Student: An aspartate in a loop of this target meets a tyrosine, an arginine and a serine from the starting nanobody. The target is an aspartyl protease from Paenibacillus.

Its sequence: MKIDYINGLLQTSITITYKGKSIVIDKLVIDTGASHSLLSADIVSLIDVFFENSDEIVNSYGIGGEESSYRKMFQRVQLGDFEILNFKLDIGALHEHLDIHGLIGLDLLIAANMIIDLNKLAIYPAIIN

The starting nanobody: EVQLLESGGGEVQPGGSLRLSCAASGFTFRVYAMHWYRQAPGKQREWVSTIDGNGNTEYAESVKGRFTISRDNAKNTLYLQMSSLRAEDTAVYYCARRNSEDPDDLVWGQGTLVTVKP

This is the structural model for those sequences.
């Protein structure tokens, strides 16, 4: 799939499904320096994703800075034509001066077996076997 | 190019069983979530089941407990084991995956007809 190079950052979108509700989240920065993907708490609240006392609390690091975040299981996560069921993503606040909605980290990139092709500005699965 | 070919449809009595197969080619099958959809005459296509690349499964409520989705990554083949079939399961069954160029859309096979006769 094609990715965007905007303001010096590689950006894409995902579709997430939580308890039967779906939303497309754009302005997600591809960040191979992030171990875990991070989504804006404000954006996911639009499909009723909120912190609950049973949720795992985690810290995350990346171009968005250090934040305390919580982990949610999503029924579906779709990155282009890649889909994964029952996948956990981190939810947190992003720095107000950043015009981004989150990070795509190694957890999702590795799960999708992705090649990042900077010449084509595209991501696509590696050919396996 | 992506190719999906369904087979295994036919006529069956209520309470019977069938196993559908979908032969896939033209893409790295094992990493992609695969779907079954069905379309009854005069109705819209409806989602039946999904299996992801890791083997996690999800089912429509109307088929949960009666249908089992599976995959054989060595054979690039998707399966749907249907049991306890009912008249309302009569439909053309389609194998699908997400379209790489339009993710809101799907790439479909030609379909295989399942008829549950009383």
């Amino acid at each position: 799939m094609k990715i965007d190079y905007i303001n010096g950052l590689l950006q894409t979108s995902i579709t997430i499904t939580y308890k039967g509700k779906s939303i497309v989240i754009d302005k997600l920065v591809i960040d191979t320096g992030a171990s875990h993907s991070l989504l804006s708490a404000d954006i996911v609240s639009l499909i009723d994703v909120f912190f609950e006392n049973s949720d795992e609390i985690v810290n995350s690091y990346g171009i968005g800075g250090e934040e305390s975040s919580y982990r949610k299981m999503f029924q579906r996560v779709q990155l282009g034509d890649f889909e994964i069921l029952n996948f956990k993503l981190d939810i947190g606040a992003l720095h107000e001066h950043l015009d981004i909605h989150g990070l795509i980290g190694l957890d999702l990139l590795i799960a999708a077996n992705m090649i990042i092709d900077l010449n084509k500005l595209a991501i696509y699965p590696a050919i396996i076997n | 190019e992506v190719q999906l070919l369904e087979s295994g449809g036919g006529e069956v009595q209520p309470g019977g069983s069938l196993r559908l197969s979908c032969a896939a080619s033209g893409f790295t099958f094992r990493v992609y979530a695969m779907h079954w959809y069905r379309q009854a005459p005069g109705k819209q296509r409806e989602w039946v089941s999904t299996i992801d690349g890791n083997g996690n499964t999800e089912y429509a409520e109307s088929v949960k407990g009666r249908f089992t989705i599976s995959r054989d990554n060595a054979k690039n083949t998707l399966y749907l084991q249907m049991s306890s079939l009912r008249a309302e399961d009569t439909a053309v069954y389609y194998c699908a995956r997400r379209n790489s160029e339009d993710p809101d859309d799907l790439v479909w096979g030609q379909g295989t007809l399942v008829t549950v006769k009383p």

Tutor: That is target D81, contacted by binder Y32, R97 and S100. Nearby, target E83 pairs with binder H35 and R98, while CDR2 rests against target L85. Numbering runs sequentially along each chain, without an antibody scheme. All structures and binding outcomes here are computed rather than measured.

Student: Call the best design so far the template. True or false: S100→H changes its binding very little.

Tutor: False; predicted binding deteriorates sharply. This CDR3 serine hydrogen-bonds to target D81, and the histidine mutant cannot be placed reliably. The ring may be too bulky to replace a small hydroxyl.

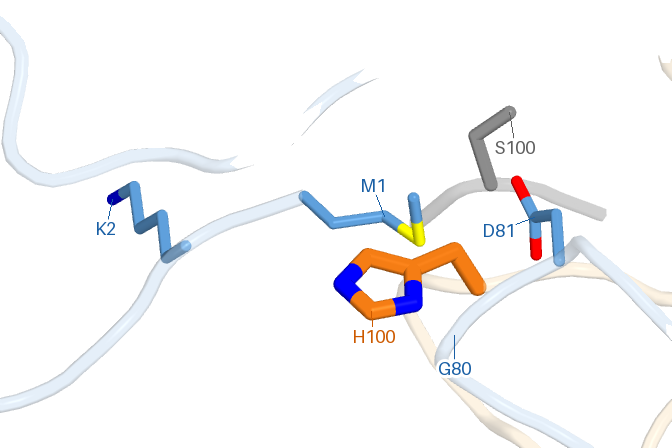
S100→H near target G80 and D81, with the old side chain gray, the new one orange and target residues blue. Here and below, any dashes link polar atoms that lie close in one sampled model; the text follows the consensus of the predictions, so the two can differ.

Student: Is the S100→T mutant worth pursuing?

Tutor: No, it is predicted to bind far worse, with no dependable pose. Threonine keeps a hydroxyl, so perhaps its extra methyl disturbs the approach to target D81.

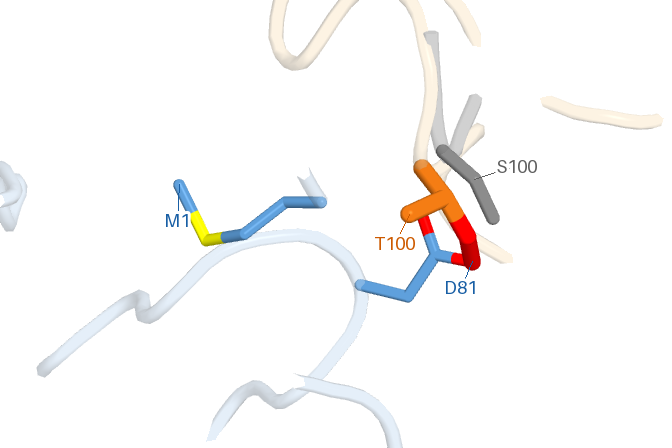
S100→T beside target M1 and D81.

Student: What's the binding outcome of T28→F + Y32→R?

Tutor: A large predicted reduction. In CDR1, T28 only grazes target I127 and I128, while Y32 lies against target D81 and hydrogen-bonds to it. Arginine could in principle pair with that aspartate, but the mutant's placement is uncertain, and neither edit can be blamed alone.

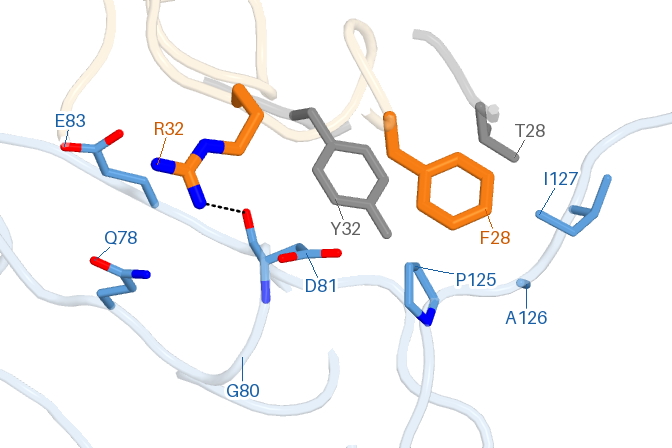
T28→F + Y32→R with target D81, P125 and I127.

Student: True or false: V31→F + S100→K makes little difference to binding.

Tutor: False; modelled binding falls steeply, leaving no clear pose. Binder V31 sits against target P125, and S100 bonds to target D81. Lysine's complementary charge is not enough here. That fits a preference for serine, although the phenylalanine could also be responsible.

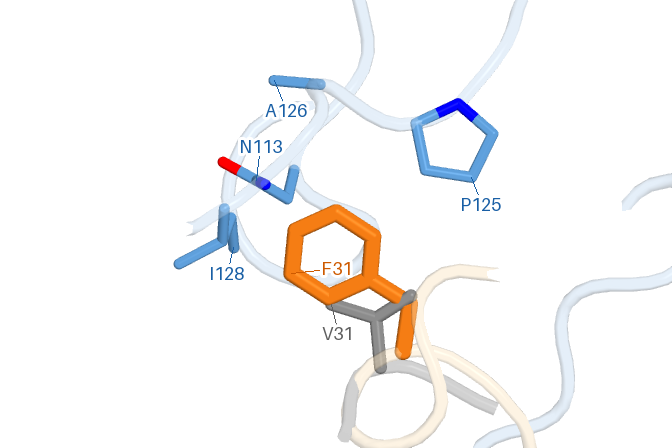
V31→F laid onto the template's pose, near target N113, P125 and I128.

Student: Is N54→F + E58→Q worth pursuing?

Tutor: Yes, it is predicted to bind better and becomes the template. In CDR2, N54 hardly reaches target I84, whereas F54 packs against target I84 and A111. E58 has a hydrogen bond to target Q75 and a salt bridge to target R76. Q58 instead bonds to the target's Q75 backbone and N86, and leans on its L85.

Binder T50 also loses target R76, while N56 and S100 gain hydrogen bonds involving backbone atoms. Covering a hydrophobic patch and adding a versatile amide both plausibly help, but their shares cannot be separated.

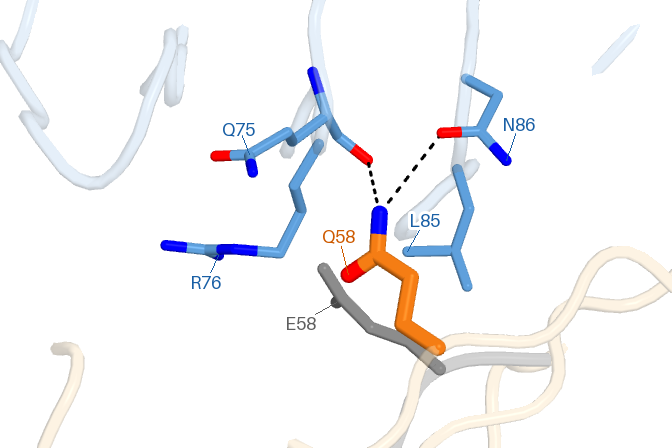
E58→Q among target Q75, R76, L85 and N86.

Student: What does N99→D do to binding?

Tutor: It brings a predicted improvement and is carried forward. Either residue at this CDR3 position only brushes target D81, so direct contact doesn't explain the gain. Nearby, contacts seen in the starting design return: binder R98 and S100 with target D81, and binder P103 with target Q78. Binder Y32 loses a contact with target P125, and S100 its backbone bond to target Q78. The aspartate may act by shaping the loop.

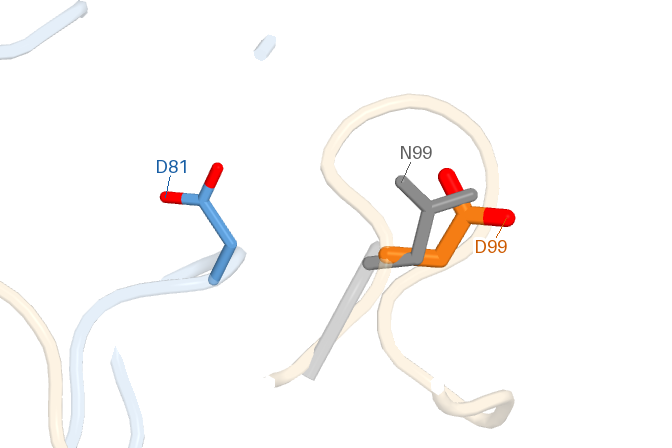
N99→D beside target D81.

Student: True or false: H35→R + N56→Q leaves binding much like the template's.

Tutor: False; binding is expected to be far weaker. H35 hydrogen-bonds to target E83, and N56 rests on target L85. Both replacements are longer and might crowd that strand, but there is no trustworthy pose to confirm it.

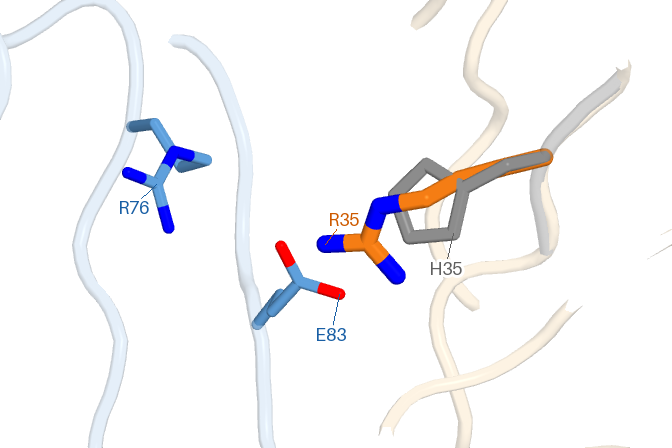
H35→R laid onto the template's pose, near target R76 and E83.

Student: Is the N56→M + T57→V mutant worth taking further?

Tutor: No, its computed binding is much worse. N56 contacts target L85, while T57 skims target L85 and N86. More hydrophobic side chains might seem to suit a leucine, yet the mutant finds no convincing position. The contacts leave the cause open.

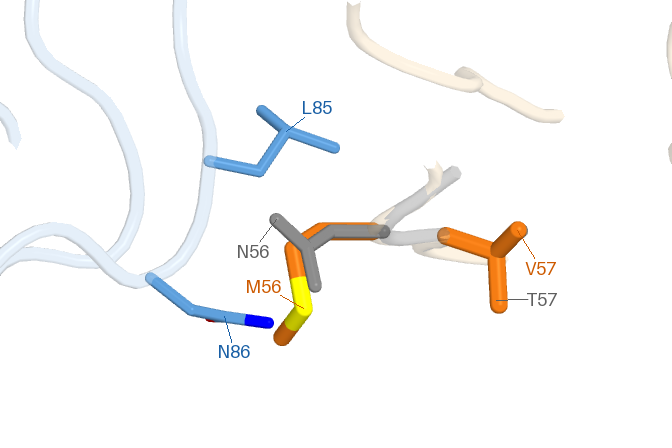
N56→M + T57→V laid onto the template's pose, beside target L85 and N86.

Student: What's the binding outcome of F54→H + R98→S?

Tutor: A large predicted drop, with the new contacts unresolved. F54 covers target I84 and A111. R98, in CDR3, lies across target Q78, D81 and E83, forming a salt bridge with the last. A more polar ring and a much shorter side chain could each cost packing.

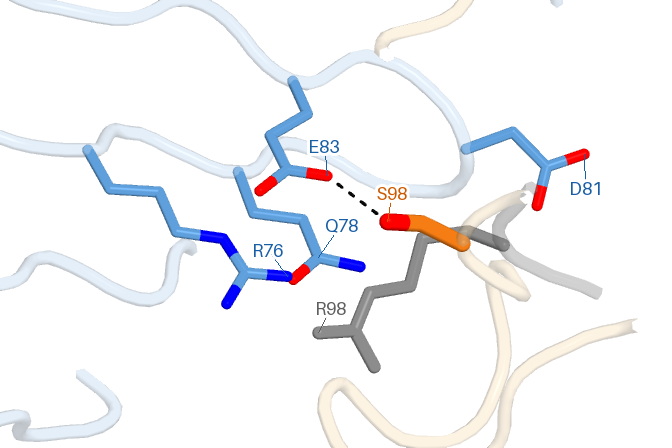
R98→S with target R76, Q78, D81 and E83.

Student: True or false: R97→G + R98→K hardly changes binding.

Tutor: False; predicted binding deteriorates greatly, and no reliable pose emerges. Glycine cannot make R97's salt bridge to target D81 and may loosen the loop. Lysine keeps R98's charge but changes its shape. Either edit could matter.

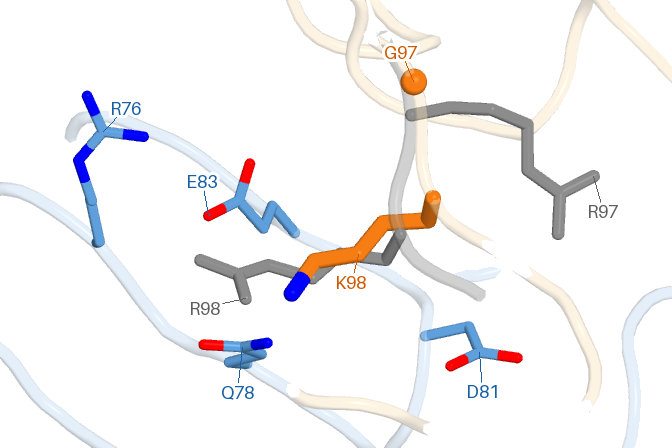
R97→G + R98→K near target D81 and E83.

Student: Is D52→Y + R98→L worth pursuing?

Tutor: No, it is modelled as binding far worse, and its placement is unclear. Binder D52 nestles against target I84 and L85 and bonds to the latter's backbone, where tyrosine may not fit. Leucine gives up the salt bridge to target E83, but this pair alone cannot assign the loss.

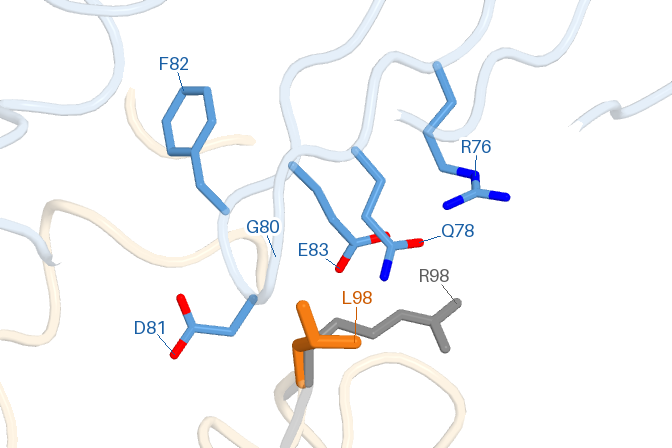
R98→L laid onto the template's pose, near target Q78, D81 and E83.

Student: How does binding respond to T28→F + Q58→E?

Tutor: With a large predicted reduction. F28 packs against target I128, which threonine only grazes. E58 recovers the salt bridge to target R76 but loses glutamine's contacts with target Q75, L85 and N86. Those may be worth more than the charge pair, although T28→F appears only in mutants that fare badly and may contribute.

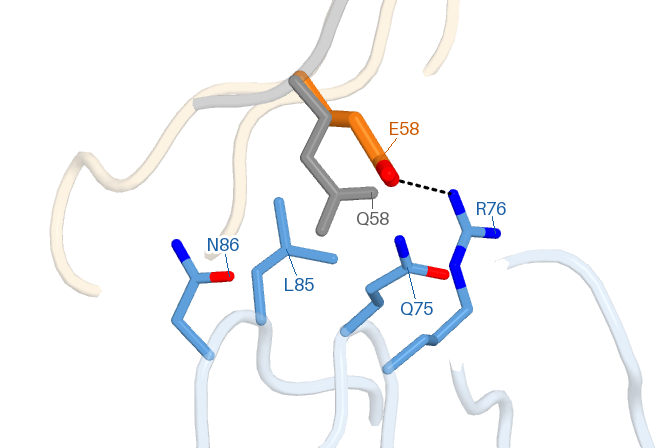
Q58→E among target Q75, R76, L85 and N86.

Student: True or false: V31→I + R98→L changes the template's binding very little.

Tutor: False; predicted binding improves, and both edits join the template. V31 contacts target P125, whereas I31 meets target I128. L98 keeps arginine's packing on target Q78, D81 and E83. It loses the salt bridge but also removes a positive charge close to target R76. Binder P103 gains contact with target D81.

Keeping the packing without the repulsion may help, though neither edit is isolated. The result also casts suspicion on D52→Y in the earlier leucine mutant.

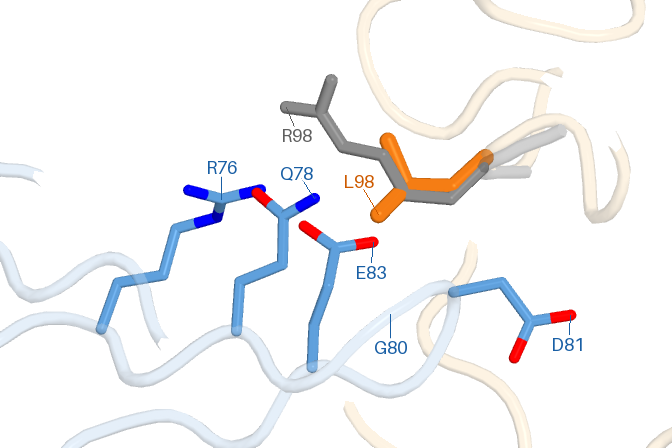
R98→L with target R76, Q78, D81 and E83.

Student: Is the R30→M + L98→Q mutant worth following up?

Tutor: No, its expected binding is far weaker, with no settled pose. R30 rests on target I128, and L98 on target Q78, D81 and E83. Polar glutamine may replace leucine's packing poorly, or losing R30 may be costly.

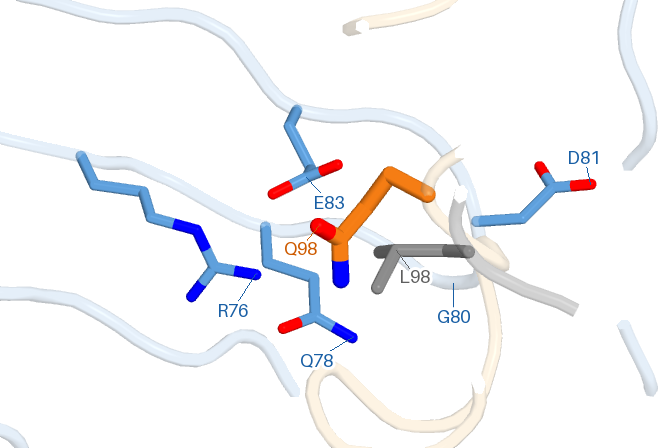
L98→Q laid onto the template's pose, near target Q78, D81 and E83.

Student: What's the binding outcome of I31→Y?

Tutor: No meaningful predicted shift, so the template stays. Tyrosine trades isoleucine's contact with target I128 for target F82 and P125. Binder F54 also reaches target F82, but binder R97 loses its salt bridge to target D81. The gains and losses may cancel.

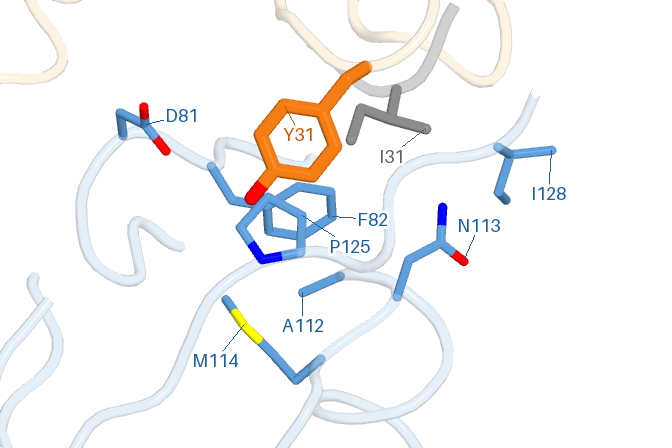
I31→Y with target D81, F82, P125 and I128.

Student: Which design is best overall?

Tutor: The one carrying V31→I + N54→F + E58→Q + R98→L + N99→D. It is predicted to bind far better than the start, with moderate confidence in the modelled interface.

Its sequence: EVQLLESGGGEVQPGGSLRLSCAASGFTFRIYAMHWYRQAPGKQREWVSTIDGFGNTQYAESVKGRFTISRDNAKNTLYLQMSSLRAEDTAVYYCARLDSEDPDDLVWGQGTLVTVKP

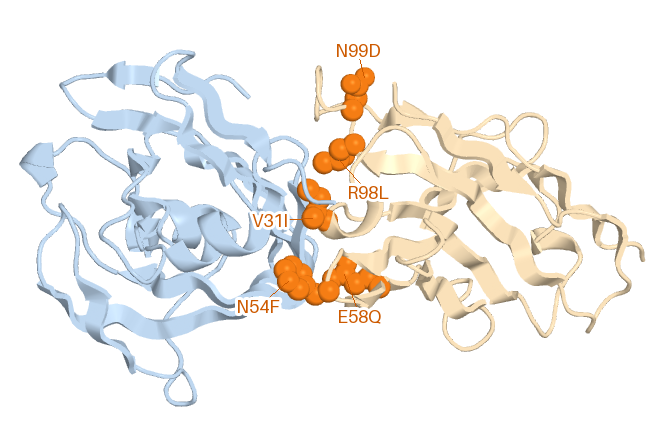
The final complex, with the target pale blue, the binder pale orange and side chains that differ from the start as orange spheres.

Student: So what does this target want from a binder?

Tutor: The predictions favor surrounding target D81 with binder Y32, the positive R97 and the small hydroxyl of S100, while H35 bonds to target E83. At binder position 98, leucine's packing can serve without a salt bridge, and aspartate at 99 seems to help indirectly.

In CDR2, they favor a hydrophobic ring at 54 over target I84 and A111, compact D52 and N56 against target L85, and a neutral amide at 58 for target Q75 and N86. Binder position 31 accepts isoleucine or tyrosine.

The clearest things to avoid are histidine and threonine at binder position 100. Paired edits also caution, less directly, against enlarging binder residues 35, 52 and 56, replacing Y32 or R97, and putting serine, lysine or glutamine at 98.